# Mutating a helical minibinder against YjcF

A tyrosine projects from one helix of YjcF, a protein from Rhodobacterales, into a surface that mixes hydrophobic side chains with acidic ones. This surface was the site for a 71-residue minibinder. Nothing was measured in a lab: all structures and outcomes came from a model's predictions of the interface.

Target sequence: MIDDSSFDIQIVTEPDDLEACLALRYDVFVTEQDVPLDEEVDGDDPNCAHVLVRDAGTPIGAARFKYANGAGKIQRVCVPHAARGRGIGAHIIQFIVAQMRAQPDCQVAKLGAQTHAIAFYERLGFEISSEEYLDANIPHKDMELDLTTS

Starting binder sequence: SRELVELVERTFEEAKKEWLENGGEEKDPYFRLFVKIFRKALEAIASGKNVEKLVKGFLQQAEILKKMIAQ

Predicted starting complex, target first:
Amino acid sequence: MIDDSSFDIQIVTEPDDLEACLALRYDVFVTEQDVPLDEEVDGDDPNCAHVLVRDAGTPIGAARFKYANGAGKIQRVCVPHAARGRGIGAHIIQFIVAQMRAQPDCQVAKLGAQTHAIAFYERLGFEISSEEYLDANIPHKDMELDLTTS
Amino acid sequence: SRELVELVERTFEEAKKEWLENGGEEKDPYFRLFVKIFRKALEAIASGKNVEKLVKGFLQQAEILKKMIAQ
């Protein structure tokens, strides 16, 4: 029996919490998925809000997002292998979308989805908005969620 | 191997020295990540598991730190 009240999801404000996000991203994208580190560390972290999920103090999920041109861009969504299958990725996306809906100037949520994850984002209400492309040699499609309609 | 340990340790000390001499702080989250990756590389060599991947990742992070302080 899992106590969902032990999951803590937050916008990061402390350096130790940003470090936890970076460590999770390294483990998932670099170590597991073989994303080149110079593509993972792209210089854009200071321009983003960062999201961290903890289970009883242990980091179990991370993402970042930013606003530009009436859109909210979601990036770097990751859950470590040991924590998968518990709905943490969906909670991260739902948390970020709630933040974006509260932002008056944000009309659309956007992300680039690895093609194997498209069904996951479709269940969360996202729709494909581009042709397939390669990012870090992994097939992707852009996906969007219209925030102007409830 | 002892040769890989020596390479990893020398690379760490040189990158740390360059980081600090160019105004980098030990509290910086990217430096703290570098310390973590250094430890993972040493653990991989000691265990014989994932050695190539983890040593490569460490060497890449050392180069990223150099690029960060060159700006």

The binder's helix 2 lay against that tyrosine, target Y26, and the target's nearby E19, L22 and A23. Helix 3 reached the target's D34, L37 and V41. In each round a script mutated the running best, which at first was the starting design. Below, residues belong to the binder unless they are marked as the target's.

## Round 1: R32K, I37L and I64P

On helix 2, R32 rested against target E19 and I37 against target Y26, while I64 on helix 3 met target L37 and V41. The triple mutant scored far below the start and was dropped. The model could not place it reliably. Proline, which lacks the backbone NH that a helix uses for hydrogen bonding, may have distorted helix 3, but the other mutations could also have contributed.

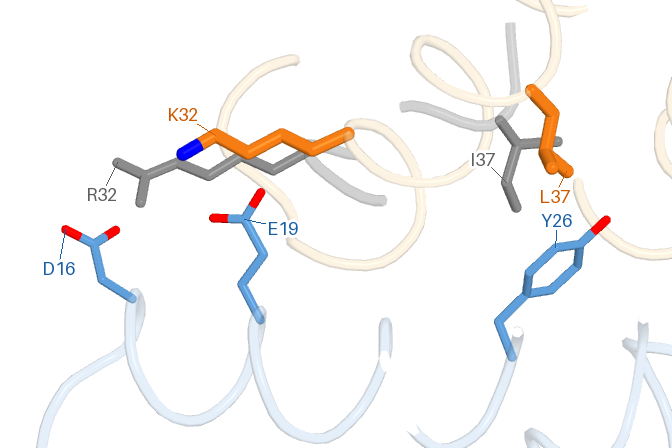
R32K and I37L near target D16, E19 and Y26, with old side chains in gray, new ones in orange and target residues in blue. Only one of the repeated predictions is pictured each time, with dashes for its possible hydrogen bonds; the text counts only contacts that most of the models share.

## Round 2: R32N, I37V and K53T

R32 and I37 touched target E19 and Y26, respectively. K53 on helix 3 formed a salt bridge with target D34 and a hydrogen bond to the backbone of target T31. The variant scored about level with the start and was not kept.

N32 hydrogen-bonded to target E19, V37 met target Y26 and L37, and T53 only grazed target D34. The salt bridge to target D27 passed from K40 to K36. Gains along helix 2 may have offset what was lost at position 53.

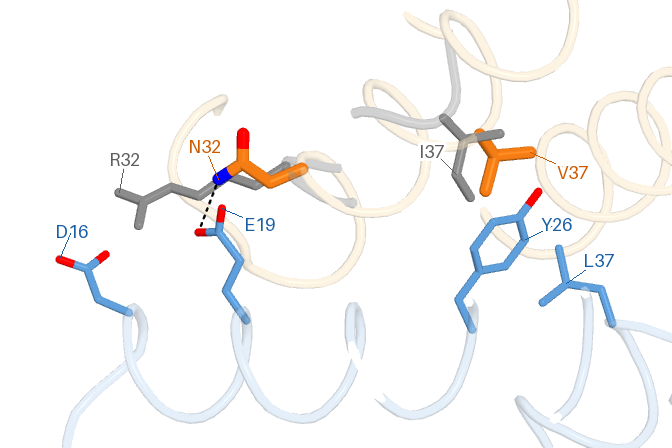
I37V and R32N with target D16, E19, Y26 and L37.

## Round 3: I64V

I64 sat against the hydrophobic pair of target L37 and V41. Shortening it by one carbon made no clear difference, and isoleucine stayed. Valine reached both residues, which suggests that a smaller branched side chain sufficed in this design.

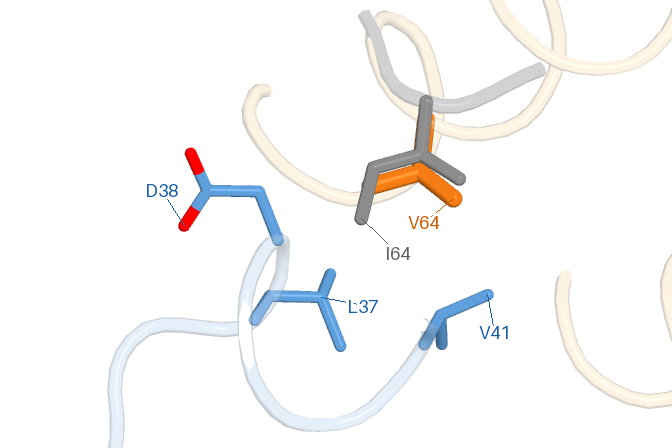
I64V beside target L37, D38 and V41.

## Round 4: R32K and Q60H

R32 leaned on target E19, while Q60 on helix 3 only brushed target L37. The calculation disfavored the pair, and the starting design remained the running best. No dependable arrangement of the complex emerged, so contacts could not show which mutation was responsible.

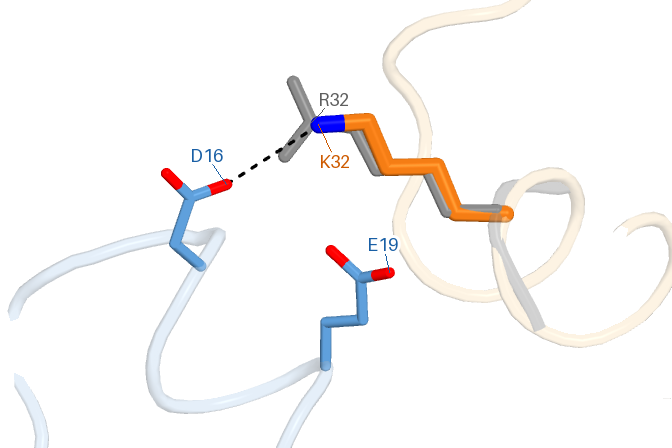
R32K near target D16 and E19.

## Round 5: G57N

G57, in helix 3, had no side chain and made only glancing contact with target Y26 and L37. The mutant scored far above the start and became the running best.

N57 formed a hydrogen bond to target Y26. Elsewhere, Y30 gained packing against target D45, and K40 lost its salt bridge to target D27. Asparagine's short amide can donate or accept a hydrogen bond, and it probably gave the tyrosine a polar partner at a suitable distance. Replacing a flexible glycine may also have steadied the helix.

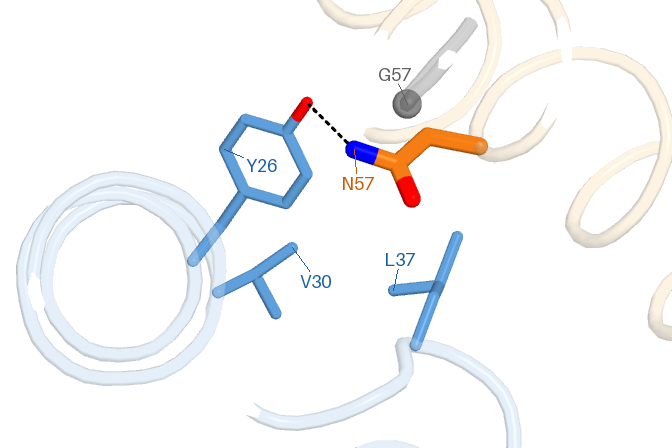
G57N with target Y26, V30 and L37.

## Round 6: K36M, K40V and K53Y

In the running best, K36 touched target A23 and Y26 and paired with target D27, while K40 lay against target Y26. K53 paired with target D34 and hydrogen-bonded to the backbone of target V30 and T31. Replacing all three lysines was strongly disfavored, so they stayed.

M36 preserved the packing, V40 had no consistent contact, and Y53 lay against target V30 and D34 with one backbone hydrogen bond. Both salt bridges were gone. Removing three positive charges opposite an acidic surface was a likely cause, though the share of each was unknown.

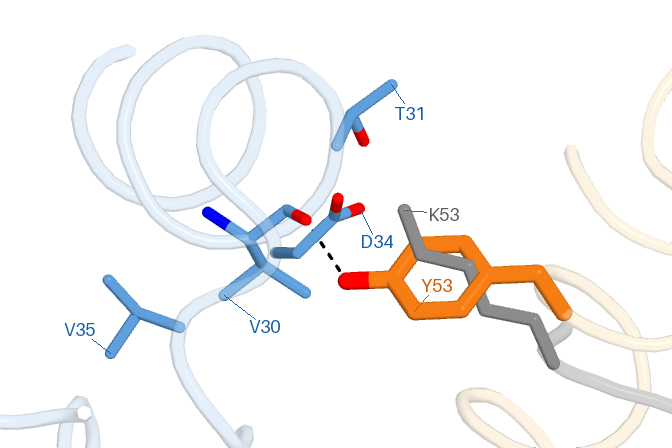
K53Y among target V30, T31, D34 and V35.

## Round 7: Q61E

Q61 on helix 3 had only marginal contact with target L37 and V41. Glutamate scored much like the running best and was not adopted. E61 settled against target L37, but a carboxylate presumably had little to offer a leucine.

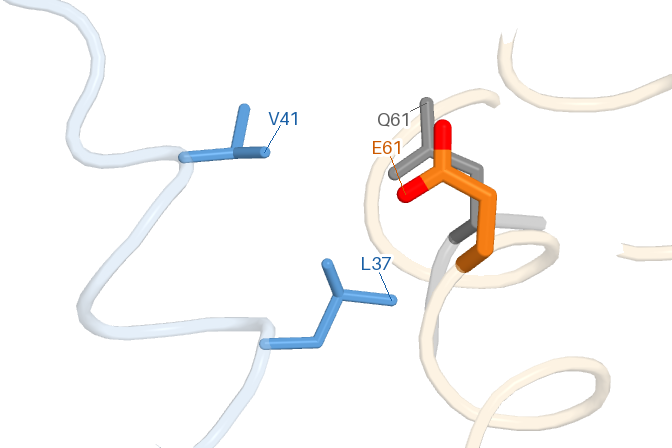
Q61E beside target L37 and V41.

## Round 8: K53R

K53 engaged target D34 and the backbone of target V30 and T31. The calculation was largely indifferent to arginine, and lysine was retained. R53 kept the salt bridge without the backbone hydrogen bonds, suggesting that those bonds were dispensable.

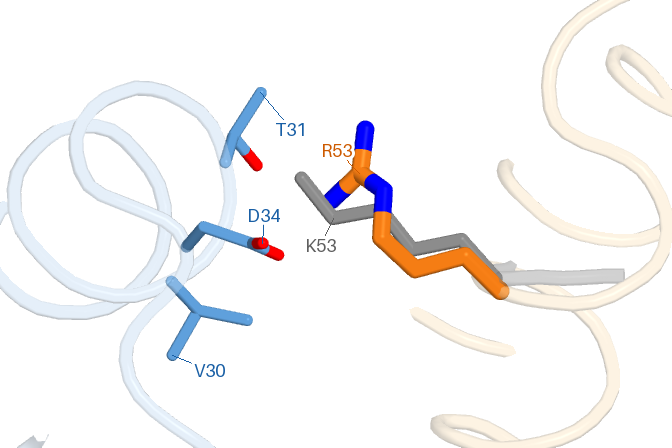
K53R with target V30, T31 and D34.

## Round 9: L20E, K40I and N57P

L20 on helix 1 had no lasting contact with the target. K40 rested on target Y26, and N57 hydrogen-bonded to it. This variant fell far below the running best and was discarded.

Its position on the target was uncertain. Proline could not supply the amide's hydrogen bond and probably disturbed helix 3, although the other two mutations may have added to the loss.

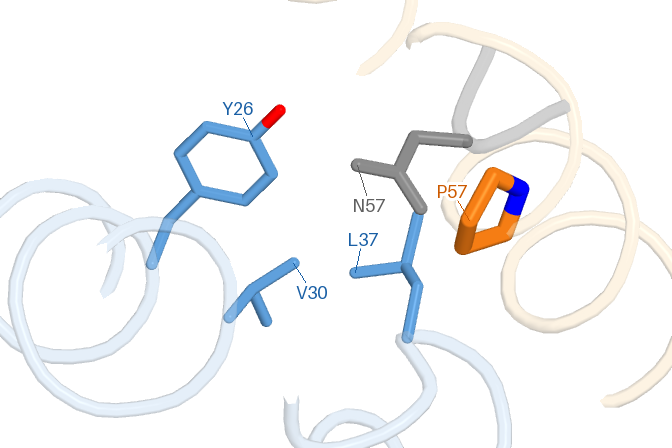
N57P near target Y26, V30 and L37, with the variant laid onto the earlier design's pose.

## Round 10: N57M

This time N57, the hydrogen-bond partner of target Y26, was mutated alone. Methionine was heavily disfavored, and asparagine stayed.

M57 lay against target V30, the bond to the tyrosine disappeared, and Q60 lost its packing with target L37. Methionine suits helices well, so the result suggests that asparagine's advantage came more from its polar contact and compact size than from simply replacing glycine.

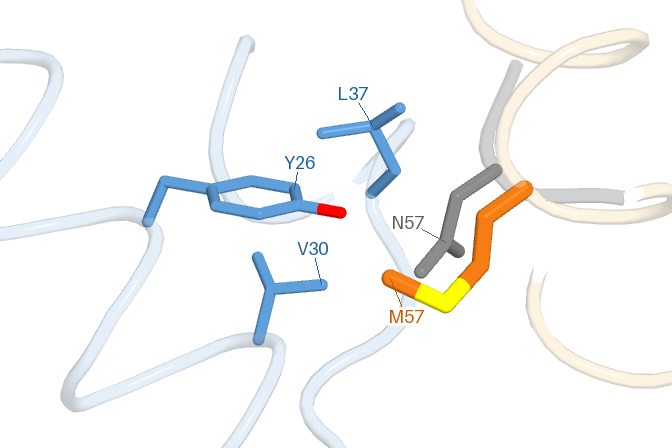
N57M with target Y26, V30 and L37.

## Round 11: I37W, K53Y and Q61M

I37 nestled against target Y26 and L37, K53 held target D34 and the nearby backbone, and Q61 skimmed target L37 and V41. The combination scored far below the running best and was set aside.

The model found no convincing placement for it. Tryptophan may have been too bulky beside target Y26, and tyrosine could not replace the lysine's charge, but neither effect was isolated.

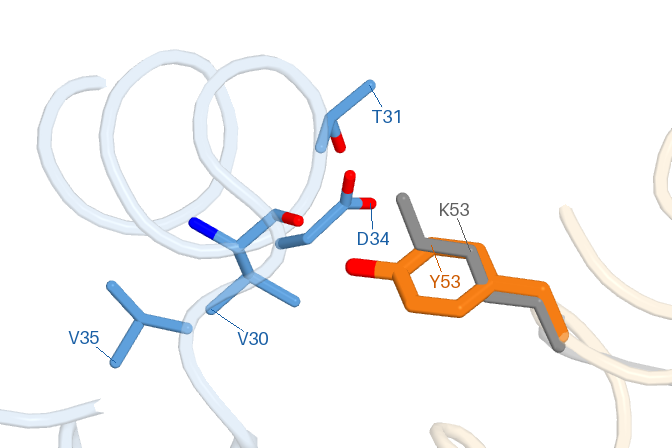
K53Y near target V30, T31, D34 and V35, with the variant superimposed on the earlier design's pose.

## Round 12: R39E

R39 belonged to helix 2 but made no regular contact with the target. Reversing its charge left the result about unchanged, and the mutation was not kept. E39 also stayed clear of the interface, so even against an acidic site, the value of a positive charge appeared to depend on its location.

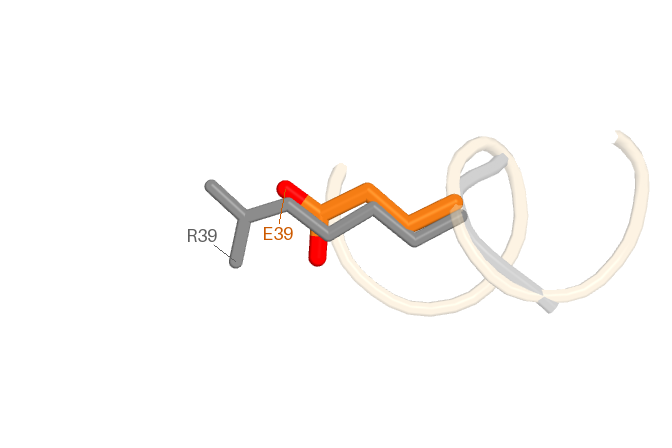
R39E, with no target residue close enough to be drawn.

## Round 13: E6R, G24A and L54R

Neither E6 on helix 1 nor G24 in a loop had a steady partner on the target, and L54 on helix 3 just reached target Y26. The calculation favored the trio, and all three entered the running best.

R6 and A24 remained off the interface, and R54 still only grazed the tyrosine, so the contacts did not explain the gain. A more positive overall charge or a less flexible loop might have helped.

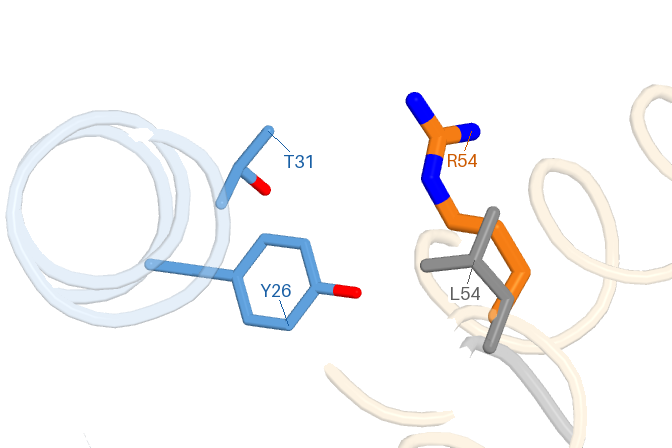
L54R near target Y26 and T31.

## Round 14: R54A and Q60V

The newly introduced R54 lightly touched target Y26, while Q60 lay against target L37. This pair scored above the running best and was carried forward.

A54 had no persistent target contact, whereas V60 pressed against both target L37 and D38. A compact hydrophobic group may have suited the leucine better than a flexible, polar glutamine. Alanine's preference for helices could also have contributed, and the round did not separate the two effects.

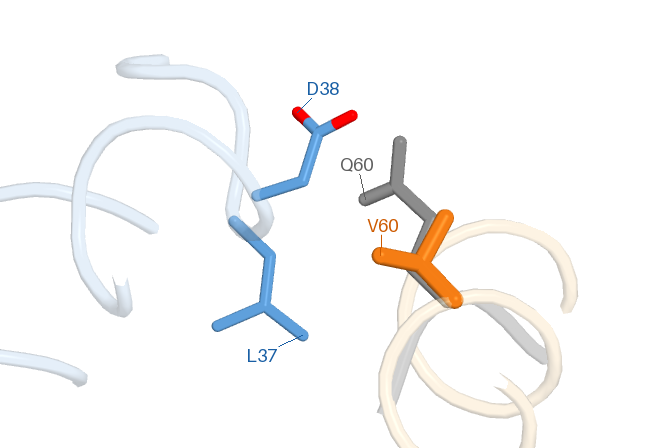
Q60V beside target L37 and D38.

## Round 15: P29I and I37T

P29, early in helix 2, fitted against target P15, L18 and E19, and I37 contacted target Y26. The calculation strongly disfavored the double mutant, which was dropped.

No trustworthy complex was predicted. Isoleucine may have fitted poorly where the compact proline ring had been, or threonine's hydroxyl may have spoiled a hydrophobic contact that valine had maintained in round 2.

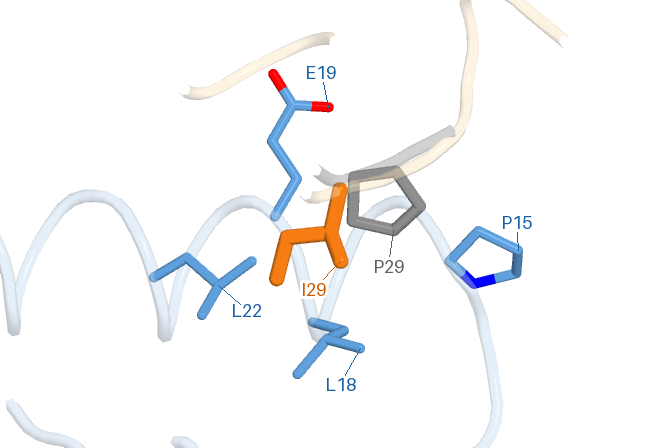
P29I near target P15, L18, E19 and L22, with the variant overlaid on the earlier design's pose.

## Round 16: Y30N and V60F

Y30 on helix 2 spanned target L22, V41 and D45 and hydrogen-bonded to that aspartate. V60 touched target L37 and D38. The variant landed far below the running best, and neither mutation was kept.

The model could not settle on a binding geometry. Asparagine probably lacked the reach and surface of the tyrosine, while phenylalanine may have crowded the space that valine filled. Either could account for the loss.

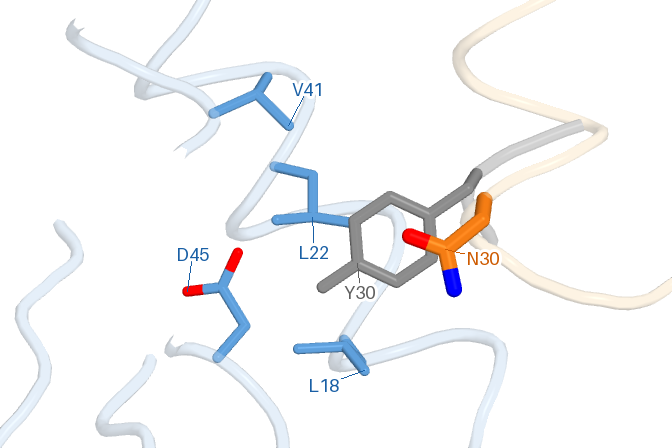
Y30N with target L18, L22, V41 and D45.

## Round 17: R32Q, L33Y and N57I

R32 formed a salt bridge with target E19, its helix 2 neighbor L33 lay against target L22 and Y26, and N57 hydrogen-bonded to target Y26. These mutations were sharply disfavored and went no further.

The predicted placement was too uncertain to interpret. Isoleucine, like methionine in round 10, could not reproduce the amide's hydrogen bond. The lost charge at position 32 and the extra bulk at 33 were also possible causes.

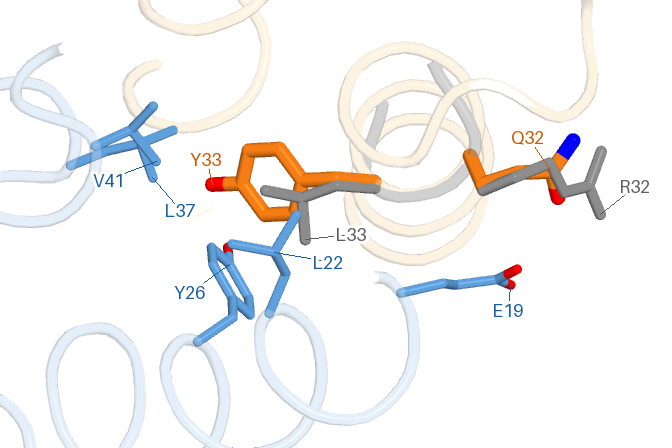
L33Y and R32Q near target E19, L22, Y26, L37 and V41, with the variant laid onto the earlier design's pose.

## Round 18: R32K and I64V

R32 both touched and paired with target E19, and I64 now rested on target D38 and V41. The two conservative mutations scored far below the running best and were rejected.

K32 formed salt bridges with target D16 and E19, but V64 scarcely reached target V41. Valine had been tolerated in round 3, so the altered helix 3 may have come to depend on the longer isoleucine. However, every variant containing R32K had been disfavored, and lysine could have been the cause despite its extra salt bridge.

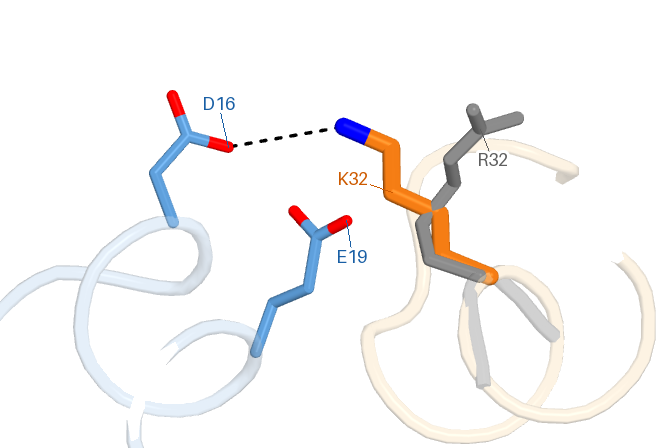
R32K with target D16 and E19.

## Round 19: Q61M

Q61 still lay at the fringe of target L37 and V41. Methionine scored on a par with the running best, which stayed as it was. M61 made contact with target L37, as glutamate had, suggesting that extra packing from this position counted for little.

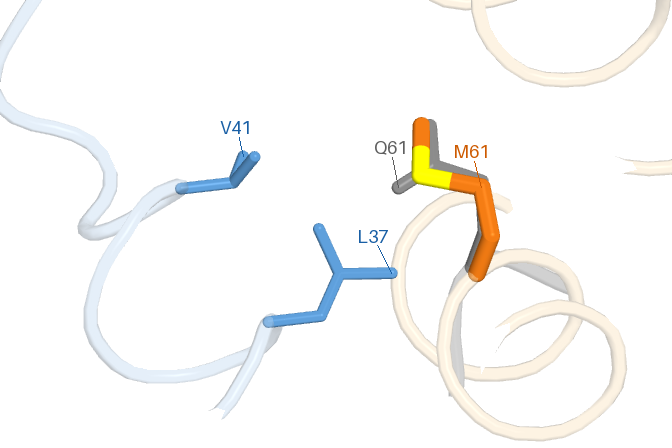
Q61M beside target L37 and V41.

## The resulting design

The overall best was the design from round 14, which differed from the start by E6R, G24A, L54A, G57N and Q60V. It scored far above the starting design, and its interface was predicted with confidence.

Final binder sequence: SRELVRLVERTFEEAKKEWLENGAEEKDPYFRLFVKIFRKALEAIASGKNVEKAVKNFLVQAEILKKMIAQ

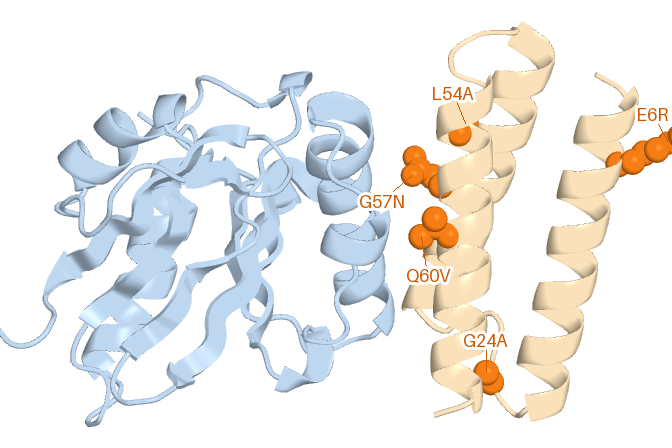
The whole final complex, with the target in pale blue, the binder in pale orange and side chains that differ from the start as orange spheres.

## What the predictions favored against YjcF

The clearest preference was for a short polar partner for target Y26, supplied by asparagine at binder position 57. Around that hydrogen bond, L33, I37 and K40 packed against the tyrosine. P29 fitted by target P15 and L18, while Y30 offered a ring to target L22 and V41 and a hydrogen bond to target D45. On helix 3, the best design used the branched hydrophobic V60 and I64 to cover target L37, D38 and V41. Support for these packing positions was less direct, since it came mostly from contacts and combined mutations.

The best design also placed positive side chains opposite the target's acids, with R32 facing target E19, K36 facing target D27 and K53 facing target D34. Arginine served about equally well at 53, and one variant tolerated neutral residues at both 32 and 53. Positions 39 and 61 were insensitive to the mutations tried.

The predictions argued most directly against trading N57 for a hydrophobic residue. They also disfavored combinations that put proline in helix 3, removed the three interface lysines together, replaced P29 or Y30, included R32K, or introduced large aromatic side chains at 33, 37 or 60.